# Changing a minibinder against an MTTase N-terminal domain

The target was an MTTase N-terminal domain-containing protein from Bacillota.

Target sequence: MNNGYKVGLYTLGCKVSLYETEAIAERFAEVGYTVVPFDTPADVYVINTCTVTAESDAKSRKYIRRAIRNNPNAVVIVIGCYSQRSPEEVALIKGVSAVLGTQDKLSSVEIATRLLETRAEDCLVSAPPLDGA

Starting binder: NKTLRRIAMLSRKLSKNINALISIAKEMKKNGKPSKSQMAEFRLFQRLIIQTYRLIVKQIKKLQ

Computed backbone of the complex, before any changes:
């Protein structure tokens, strides 16, 4: 079954996070998403950040911004260690839609689907973008 | 001003999260009694709204 949406997923770091990302990808496919390569245009991006160093945080920000460049209108969801340690820092990145902690990381599908569904309703708030958008 | 741009961006995120919450609430009202999964989704978006609101407050404090 296909709901017409595409999802790209990326994992930084460890094998445990890869298994998590595969499980999340399966959940997206189960509800009808097409799982596509991360470096292609998609409606949703999930970035799973596993590592715990300042260098790995910079790499996580790089991949987050890369997803946003691939589609500035995509729902971008960040999970994992970086989002758990520094959720405010991640939320301040322009284009990030949701920062999920440990208790919510498996809920990426629900968040993405709801935000995509209500995105069309946002045309009621269609003022020109503010500076810095 | 970087802080003002961040407040504007966060306010848009807040609006989107609130619209999502309203959508969930309308579905819950139709059914009369919310399901366990509907309640879980509602709480999920509540947490996102609270997170975004707290950030807006922090940014406003930087203007003072």
């Amino acid at each position: 079954m296909n709901n017409g949406y595409k999802v790209g997923l990326y994992t930084l770091g460890c094998k445990v996070s890869l298994y998590e990302t595969e499980a999340i990808a399966e959940r997206f496919a189960e509800v009808g998403y097409t799982v596509v390569p991360f470096d292609t245009p998609a409606d949703v991006y999930v970035i799973n950040t596993c590592t715990v160093t300042a260098e790995s945080d910079a790499k996580s920000r790089k991949y987050i911004r890369r997803a946003i460049r691939n589609n500035p209108n995509a729902v971008v969801i960040v999970i994992g260690c970086y989002s758990q340690r520094s959720p405010e820092e991640v939320a301040l990145i322009k284009g990030v839609s949701a920062v999920l902690g440990t208790q919510d990381k498996l809920s990426s599908v629900e968040i993405a689907t709801r935000l995509l569904e209500t995105r069309a309703e946002d045309c009621l708030v269609s003022a020109p973008p503010l500076d810095g958008a | 001003n970087k802080t003002l741009r961040r407040i504007a961006m966060l306010s848009r995120k807040l609006s989107k999260n609130i619209n999502a919450l309203i959508s969930i609430a309308k579905e819950m009202k139709k059914n009369g009694k919310p399901s366990k999964s509907q309640m879980a989704e509602f709480r999920l978006f509540q947490r996102l709204i609270i997170q975004t609101y707290r950030l807006i407050v922090k940014q406003i404090k930087k203007l003072q």

All structures and binding effects described here were predicted by computer, not measured in a laboratory.

## Step 1: K13R and K16F

With K13R and K16F, predicted affinity decreased sharply. In the binder's first helix, Lys13 had hydrogen-bonded to the backbone of target Ala91 and Val96, while Lys16 only grazed target Leu115. The variant had no reliable bound pose, perhaps because arginine's broad tip fitted poorly where lysine's compact amine had reached the backbone.

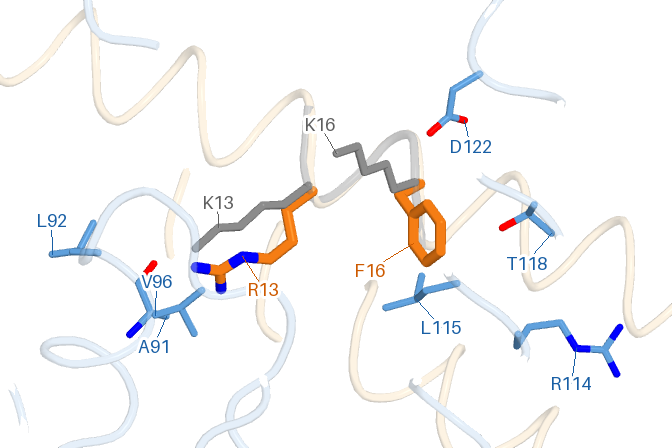
K13R and K16F overlaid on the earlier pose near target Ala91, Val96 and Leu115, with old side chains gray, new ones orange and target residues blue. In every panel, a dashed line is a polar contact in that particular model; only those that persist from model to model count as bonds in the text.

## Step 2: E41L

E41L made a better predicted binder and was carried forward. In the binder's second helix, Glu41 gave up a salt bridge to target Arg114, and leucine packed against target Glu110 instead. Removing a negative charge near that glutamate may have helped.

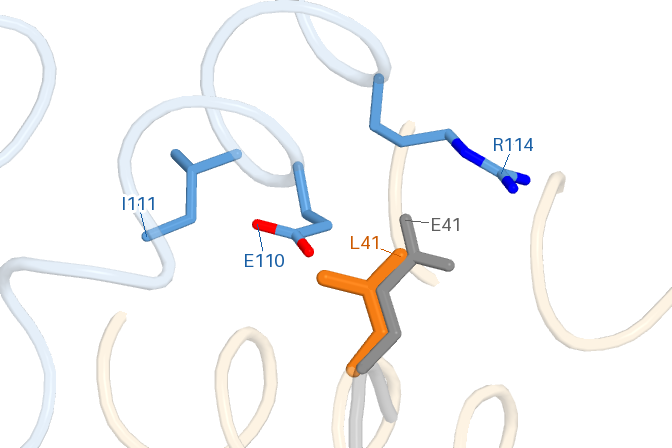
E41L beside target Glu110, Ile111 and Arg114.

## Step 3: S23A

S23A scored far below the best design so far. Binder Ser23 had hydrogen-bonded to target Arg114, and with alanine the complex could not be modelled confidently. Since only a hydroxyl was removed, that bond probably mattered.

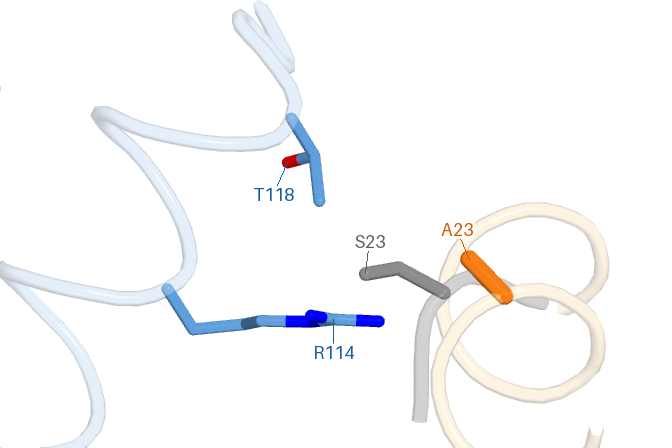
S23A near target Arg114 and Thr118.

## Step 4: L10F, K13R, L55W and K58L

Together, L10F, K13R, L55W and K58L came out far behind in the prediction. The binder lost Lys13 again, along with Lys58, which had formed a salt bridge to target Glu88. Larger rings replaced Leu10, near target Leu92, and Leu55, against Glu88. No dependable pose emerged to separate these effects.

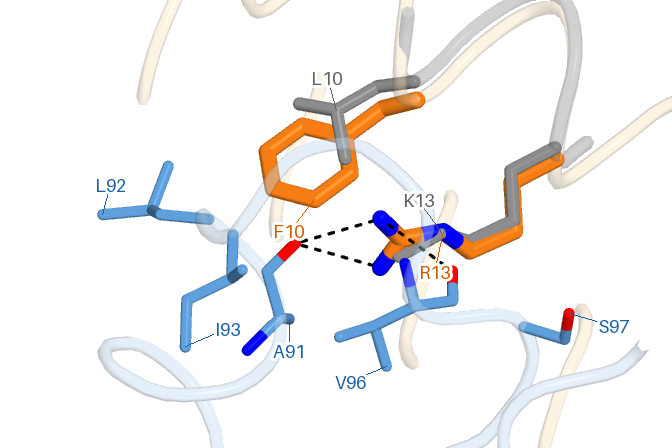
K13R and L10F near target Ala91, Leu92 and Val96.

## Step 5: K13F and A20F

Predicted affinity fell steeply with K13F and A20F, leaving the placement uncertain. Phenylalanine's side chain could not supply the hydrogen bonds of binder Lys13, and a ring replacing Ala20 may have crowded target Arg114, Leu115 and Thr118.

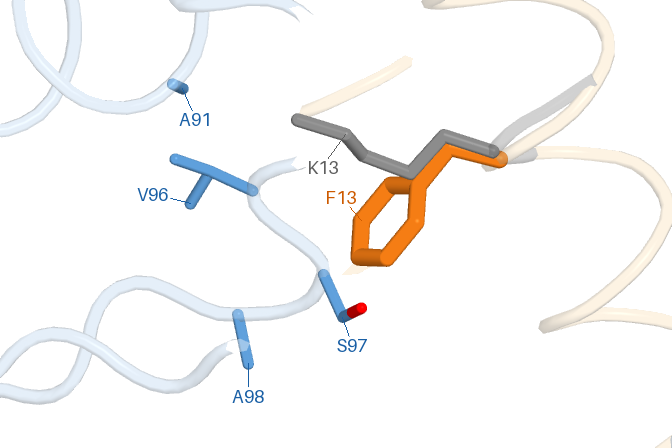
K13F overlaid on the earlier pose near target Ala91 and Val96.

## Step 6: N19R and I24V

N19R with I24V gave a poorer predicted binder. Binder Asn19 had only brushed target Thr118, whereas arginine formed a salt bridge with target Asp122. Binder Val24 still packed against target Arg114, as isoleucine had, and Ser23 gained packing there. These contacts did not explain the decline, but they showed that an added salt bridge was no guarantee of improvement.

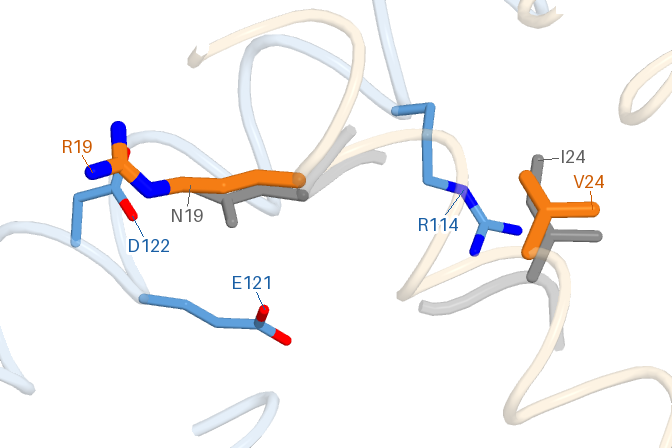
N19R and I24V with target Arg114, Glu121 and Asp122.

## Step 7: R47H and L55I

The pair R47H and L55I scored below the best design so far. Binder Arg47 had formed a salt bridge with target Asp104, which the shorter, mostly neutral histidine scarcely reached. Binder Ile55 kept leucine's packing on target Glu88, making the lost bridge the likelier cause.

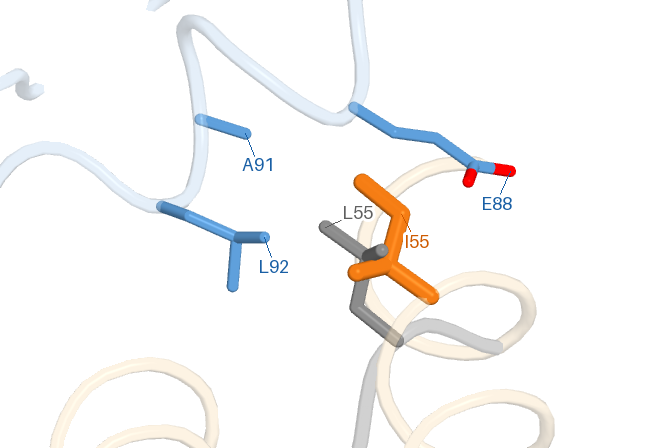
L55I beside target Glu88, Ala91 and Leu92.

## Step 8: M9S, K16Q, A20K and F45L

Combining M9S, K16Q, A20K and F45L greatly decreased predicted affinity, and no trustworthy pose remained. Binder Met9 had packed against target Leu92 and Lys94, and Phe45 against target Ile111, Arg114 and Leu115. Shrinking both plausibly cost nonpolar contact. Positions 16 and 20 had made only light contact, though the new Lys20 may have been repelled by Arg114.

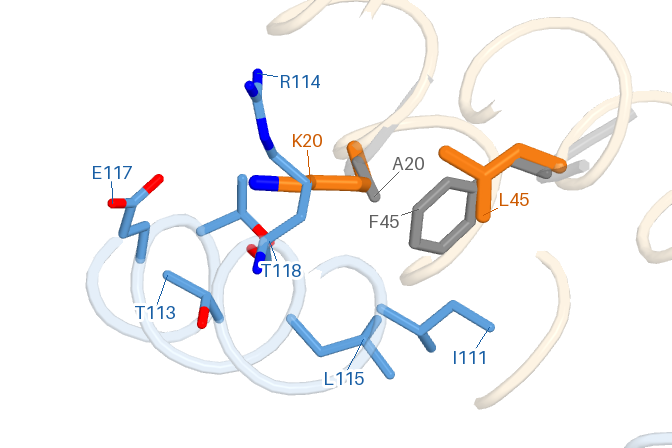
F45L and A20K overlaid on the earlier pose near target Ile111, Arg114 and Leu115.

## Step 9: K13Q and S23V

K13Q and S23V produced a much poorer predicted binder, with no settled pose. Glutamine lacked the charge that binder Lys13 had brought to the target backbone, and valine lacked the hydroxyl that Ser23 had offered target Arg114. Either loss might have sufficed.

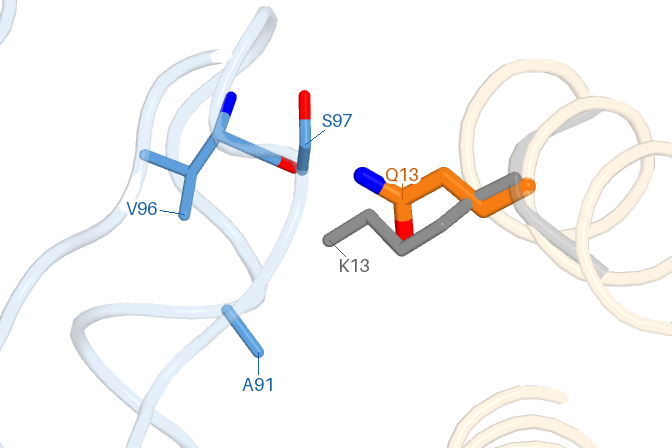
K13Q overlaid on the earlier pose near target Ala91, Val96 and Ser97.

## Step 10: R47H

On its own, R47H came out far behind in the prediction. The complex became uncertain, supporting the importance of binder Arg47's salt bridge to target Asp104. The contacts did not reveal why this change had fared less badly alongside L55I.

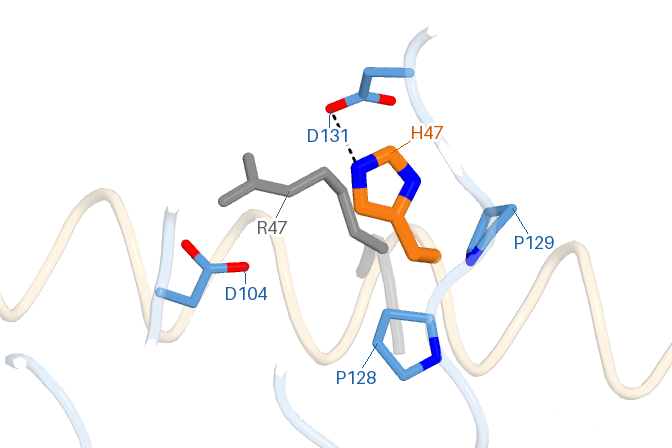
R47H with target Asp104, Pro128, Pro129 and Asp131.

## Step 11: K13L, A20D, I24T and L48Y

The variant carrying K13L, A20D, I24T and L48Y scored well below the best design so far and lacked a reliable pose. It removed the binder's Lys13 amine and put polar groups at positions 20 and 24, beside target Arg114. It also enlarged Leu48, which had lightly touched target Val99, Leu100 and Ile111. No single cause could be assigned.

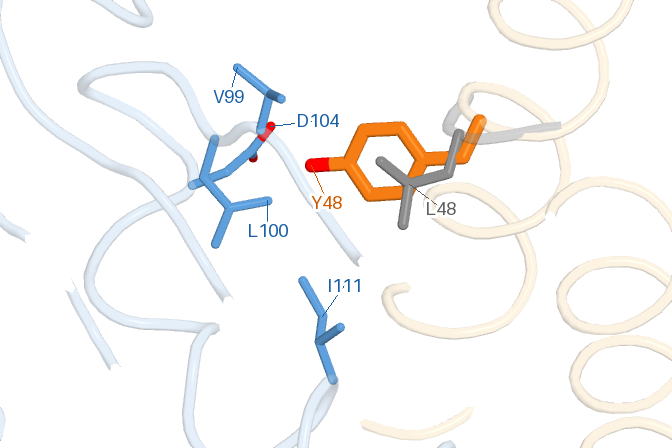
L48Y overlaid on the earlier pose near target Val99, Leu100 and Ile111.

## Step 12: R6L and L41Q

Predicted affinity dropped heavily with R6L and L41Q. Binder Arg6 had packed against target Leu92, and Leu41 against target Glu110. Glutamine offered neither leucine's nonpolar surface nor the original glutamate's charge, but without a credible pose this explanation remained tentative.

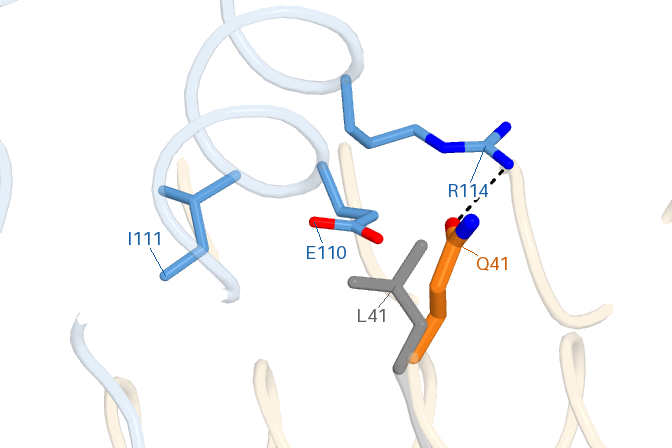
L41Q near target Glu110, Ile111 and Arg114.

## Step 13: L44F

L44F alone made a far poorer predicted binder. Binder Leu44 had nestled against target Asp104 and Ile111, whereas the phenylalanine variant could not be placed with confidence. The rigid ring was probably too bulky for that space.

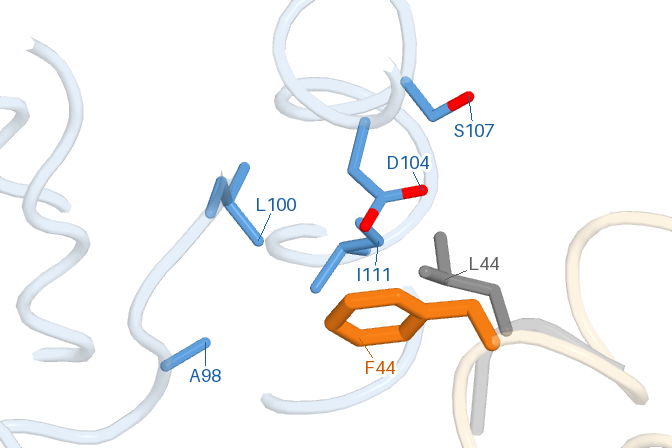
L44F among target Leu100, Asp104, Ser107 and Ile111.

## Step 14: N17F and L55F

With N17F and L55F, predicted affinity increased, and both were kept. Binder Asn17 had hardly contacted target Leu115, while Phe17 packed against it and Ala98. Phe55 extended leucine's contact with target Glu88 to Pro87 and Ala91. Elsewhere, binder Leu10 gained packing on Ala91 and Gln59 hydrogen-bonded to Glu88, although Leu44 lost its packing on target Asp104. Broader nonpolar coverage likely helped, but neither ring was tested alone.

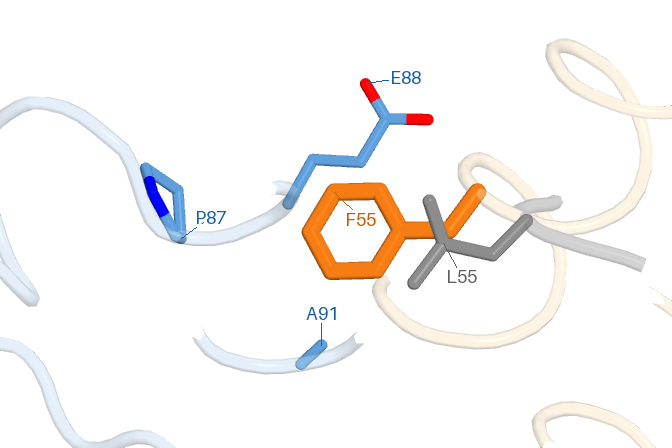
L55F beside target Pro87, Glu88 and Ala91.

## Step 15: R6Q

R6Q left predicted affinity essentially unchanged and was not kept. Binder Gln6 packed against target Leu92 as arginine had, suggesting that this contact did not need a positive charge.

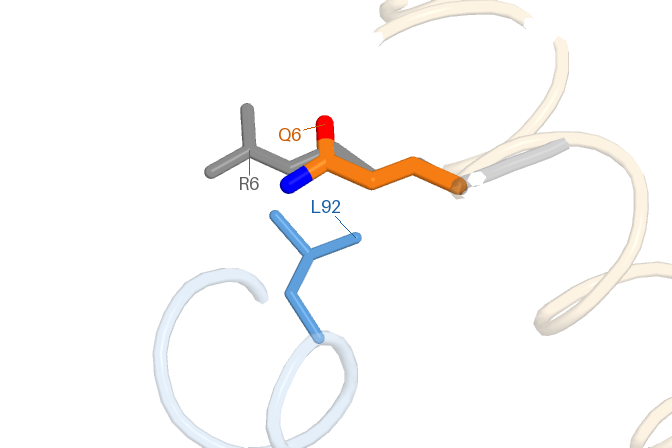
R6Q beside target Leu92.

## Step 16: R6E, F17K, N19T and L41E

The combination of R6E, F17K, N19T and L41E came out ahead in the prediction and became the best design so far. Binder Glu6 still packed on target Leu92, and Lys17 traded the ring's packing for a hydrogen bond to the backbone of target Ser97. Thr19 lost the bond to target Asp122 that Asn19 had made in the preceding best design. Glu41 exchanged packing on target Glu110 for its original salt bridge to Arg114.

Binder Gln51 also gained a hydrogen bond to the backbone of target Val99, and Leu44 gained packing on target Asp104 and Ser107. The new backbone bonds may have contributed, but no change was isolated. Undoing E41L could have been helpful here, or a cost that the other changes outweighed.

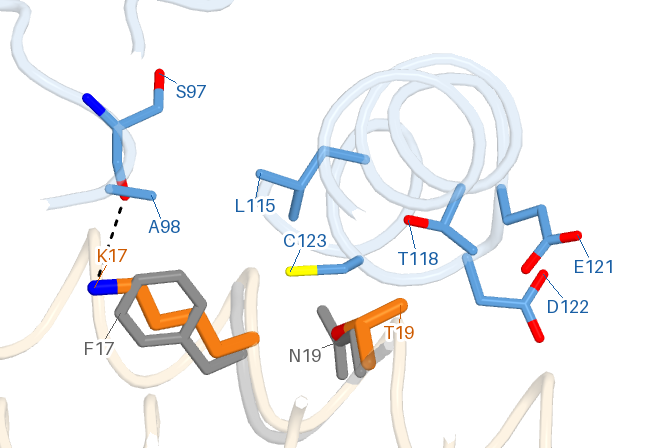
N19T and F17K near target Ser97, Ala98, Thr118 and Asp122.

## Step 17: M9Q and S23T

M9Q with S23T scored below the best design so far. Binder Gln9 replaced methionine's packing on target Leu92 and Lys94 with hydrogen bonds to their backbone. Thr23 packed on target Thr118 and bonded to Glu121, losing serine's bond to Arg114. The new contacts apparently did not repay the old ones.

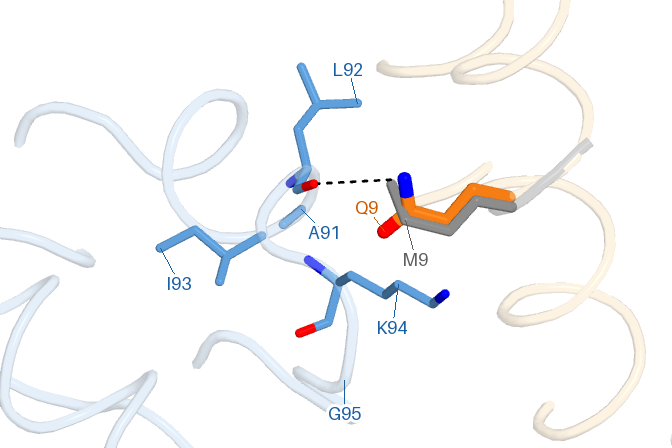
M9Q beside target Leu92 and Lys94.

## Step 18: L10R, E27Y, L44M and Q59A

L10R, E27Y, L44M and Q59A caused a large decrease in predicted affinity, with no convincing pose. The binder lost Glu27's salt bridge to target Arg114 and Gln59's hydrogen bond to target Glu88. The changes also replaced Leu10, against target Ala91 and Leu92, and Leu44, against target Asp104, Ser107 and Ile111. Any of these could have contributed.

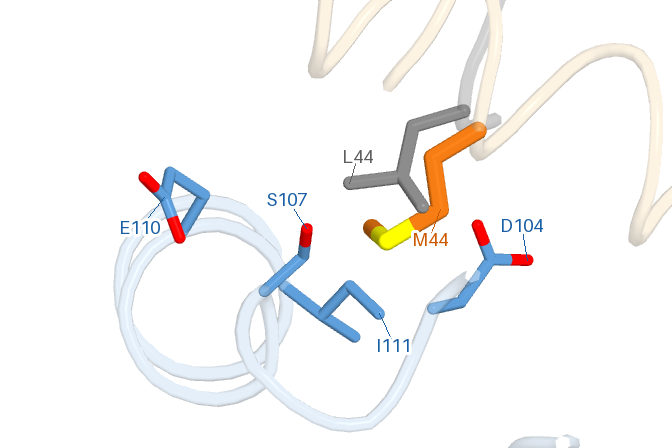
L44M overlaid on the earlier pose near target Asp104, Ser107 and Ile111.

## What the predictions favored

The best design overall came from step 16 and differed from the start by R6E, N17K, N19T and L55F. It was a far better predicted binder, with a confidently modelled interface.

Final binder: NKTLREIAMLSRKLSKKITALISIAKEMKKNGKPSKSQMAEFRLFQRLIIQTYRFIVKQIKKLQ

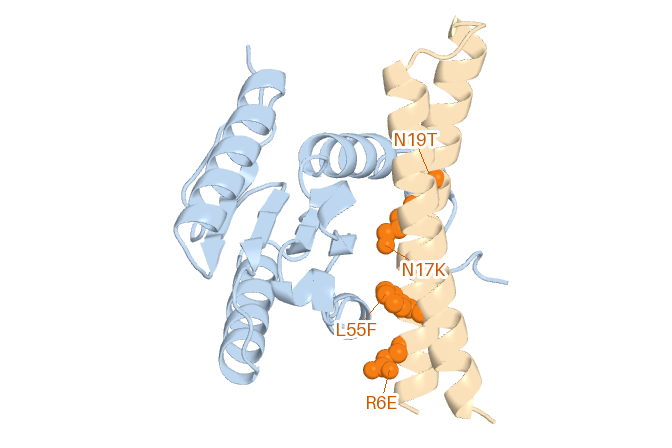
The final complex, with the target pale blue, the binder pale orange and side chains that differ from the start as orange spheres.

Single changes gave the clearest guidance. The predictions favored a small hydroxyl at binder position 23 for target Arg114, arginine at 47 for target Asp104, and leucine rather than an aromatic ring at 44, against target Ile111. Binder Lys13, bonding to the backbone of target Ala91, Ile93 and Val96 in the final design, also looked important. Every variant replacing it did much worse, though each carried other changes.

On less direct evidence, the predictions favored nonpolar binder side chains at 9 and 10 against target Leu92, and phenylalanine at 45 against Ile111 and Leu115 and at 55 against Pro87 and Ala91. The best design also met target Arg114 with Glu27, a small Ala20 and Ile24, and target Glu88 with Lys58 and Gln59. Its Lys17 and Gln51 bonded to the target backbone. Binder positions 6, 17 and 41 accepted more than one kind of side chain, depending on context.

The changes to avoid were those that removed the charge at 13 or 47 or the hydroxyl at 23, added bulk at 44, or traded nonpolar packing for polar contacts at 9, the last seen only alongside another change.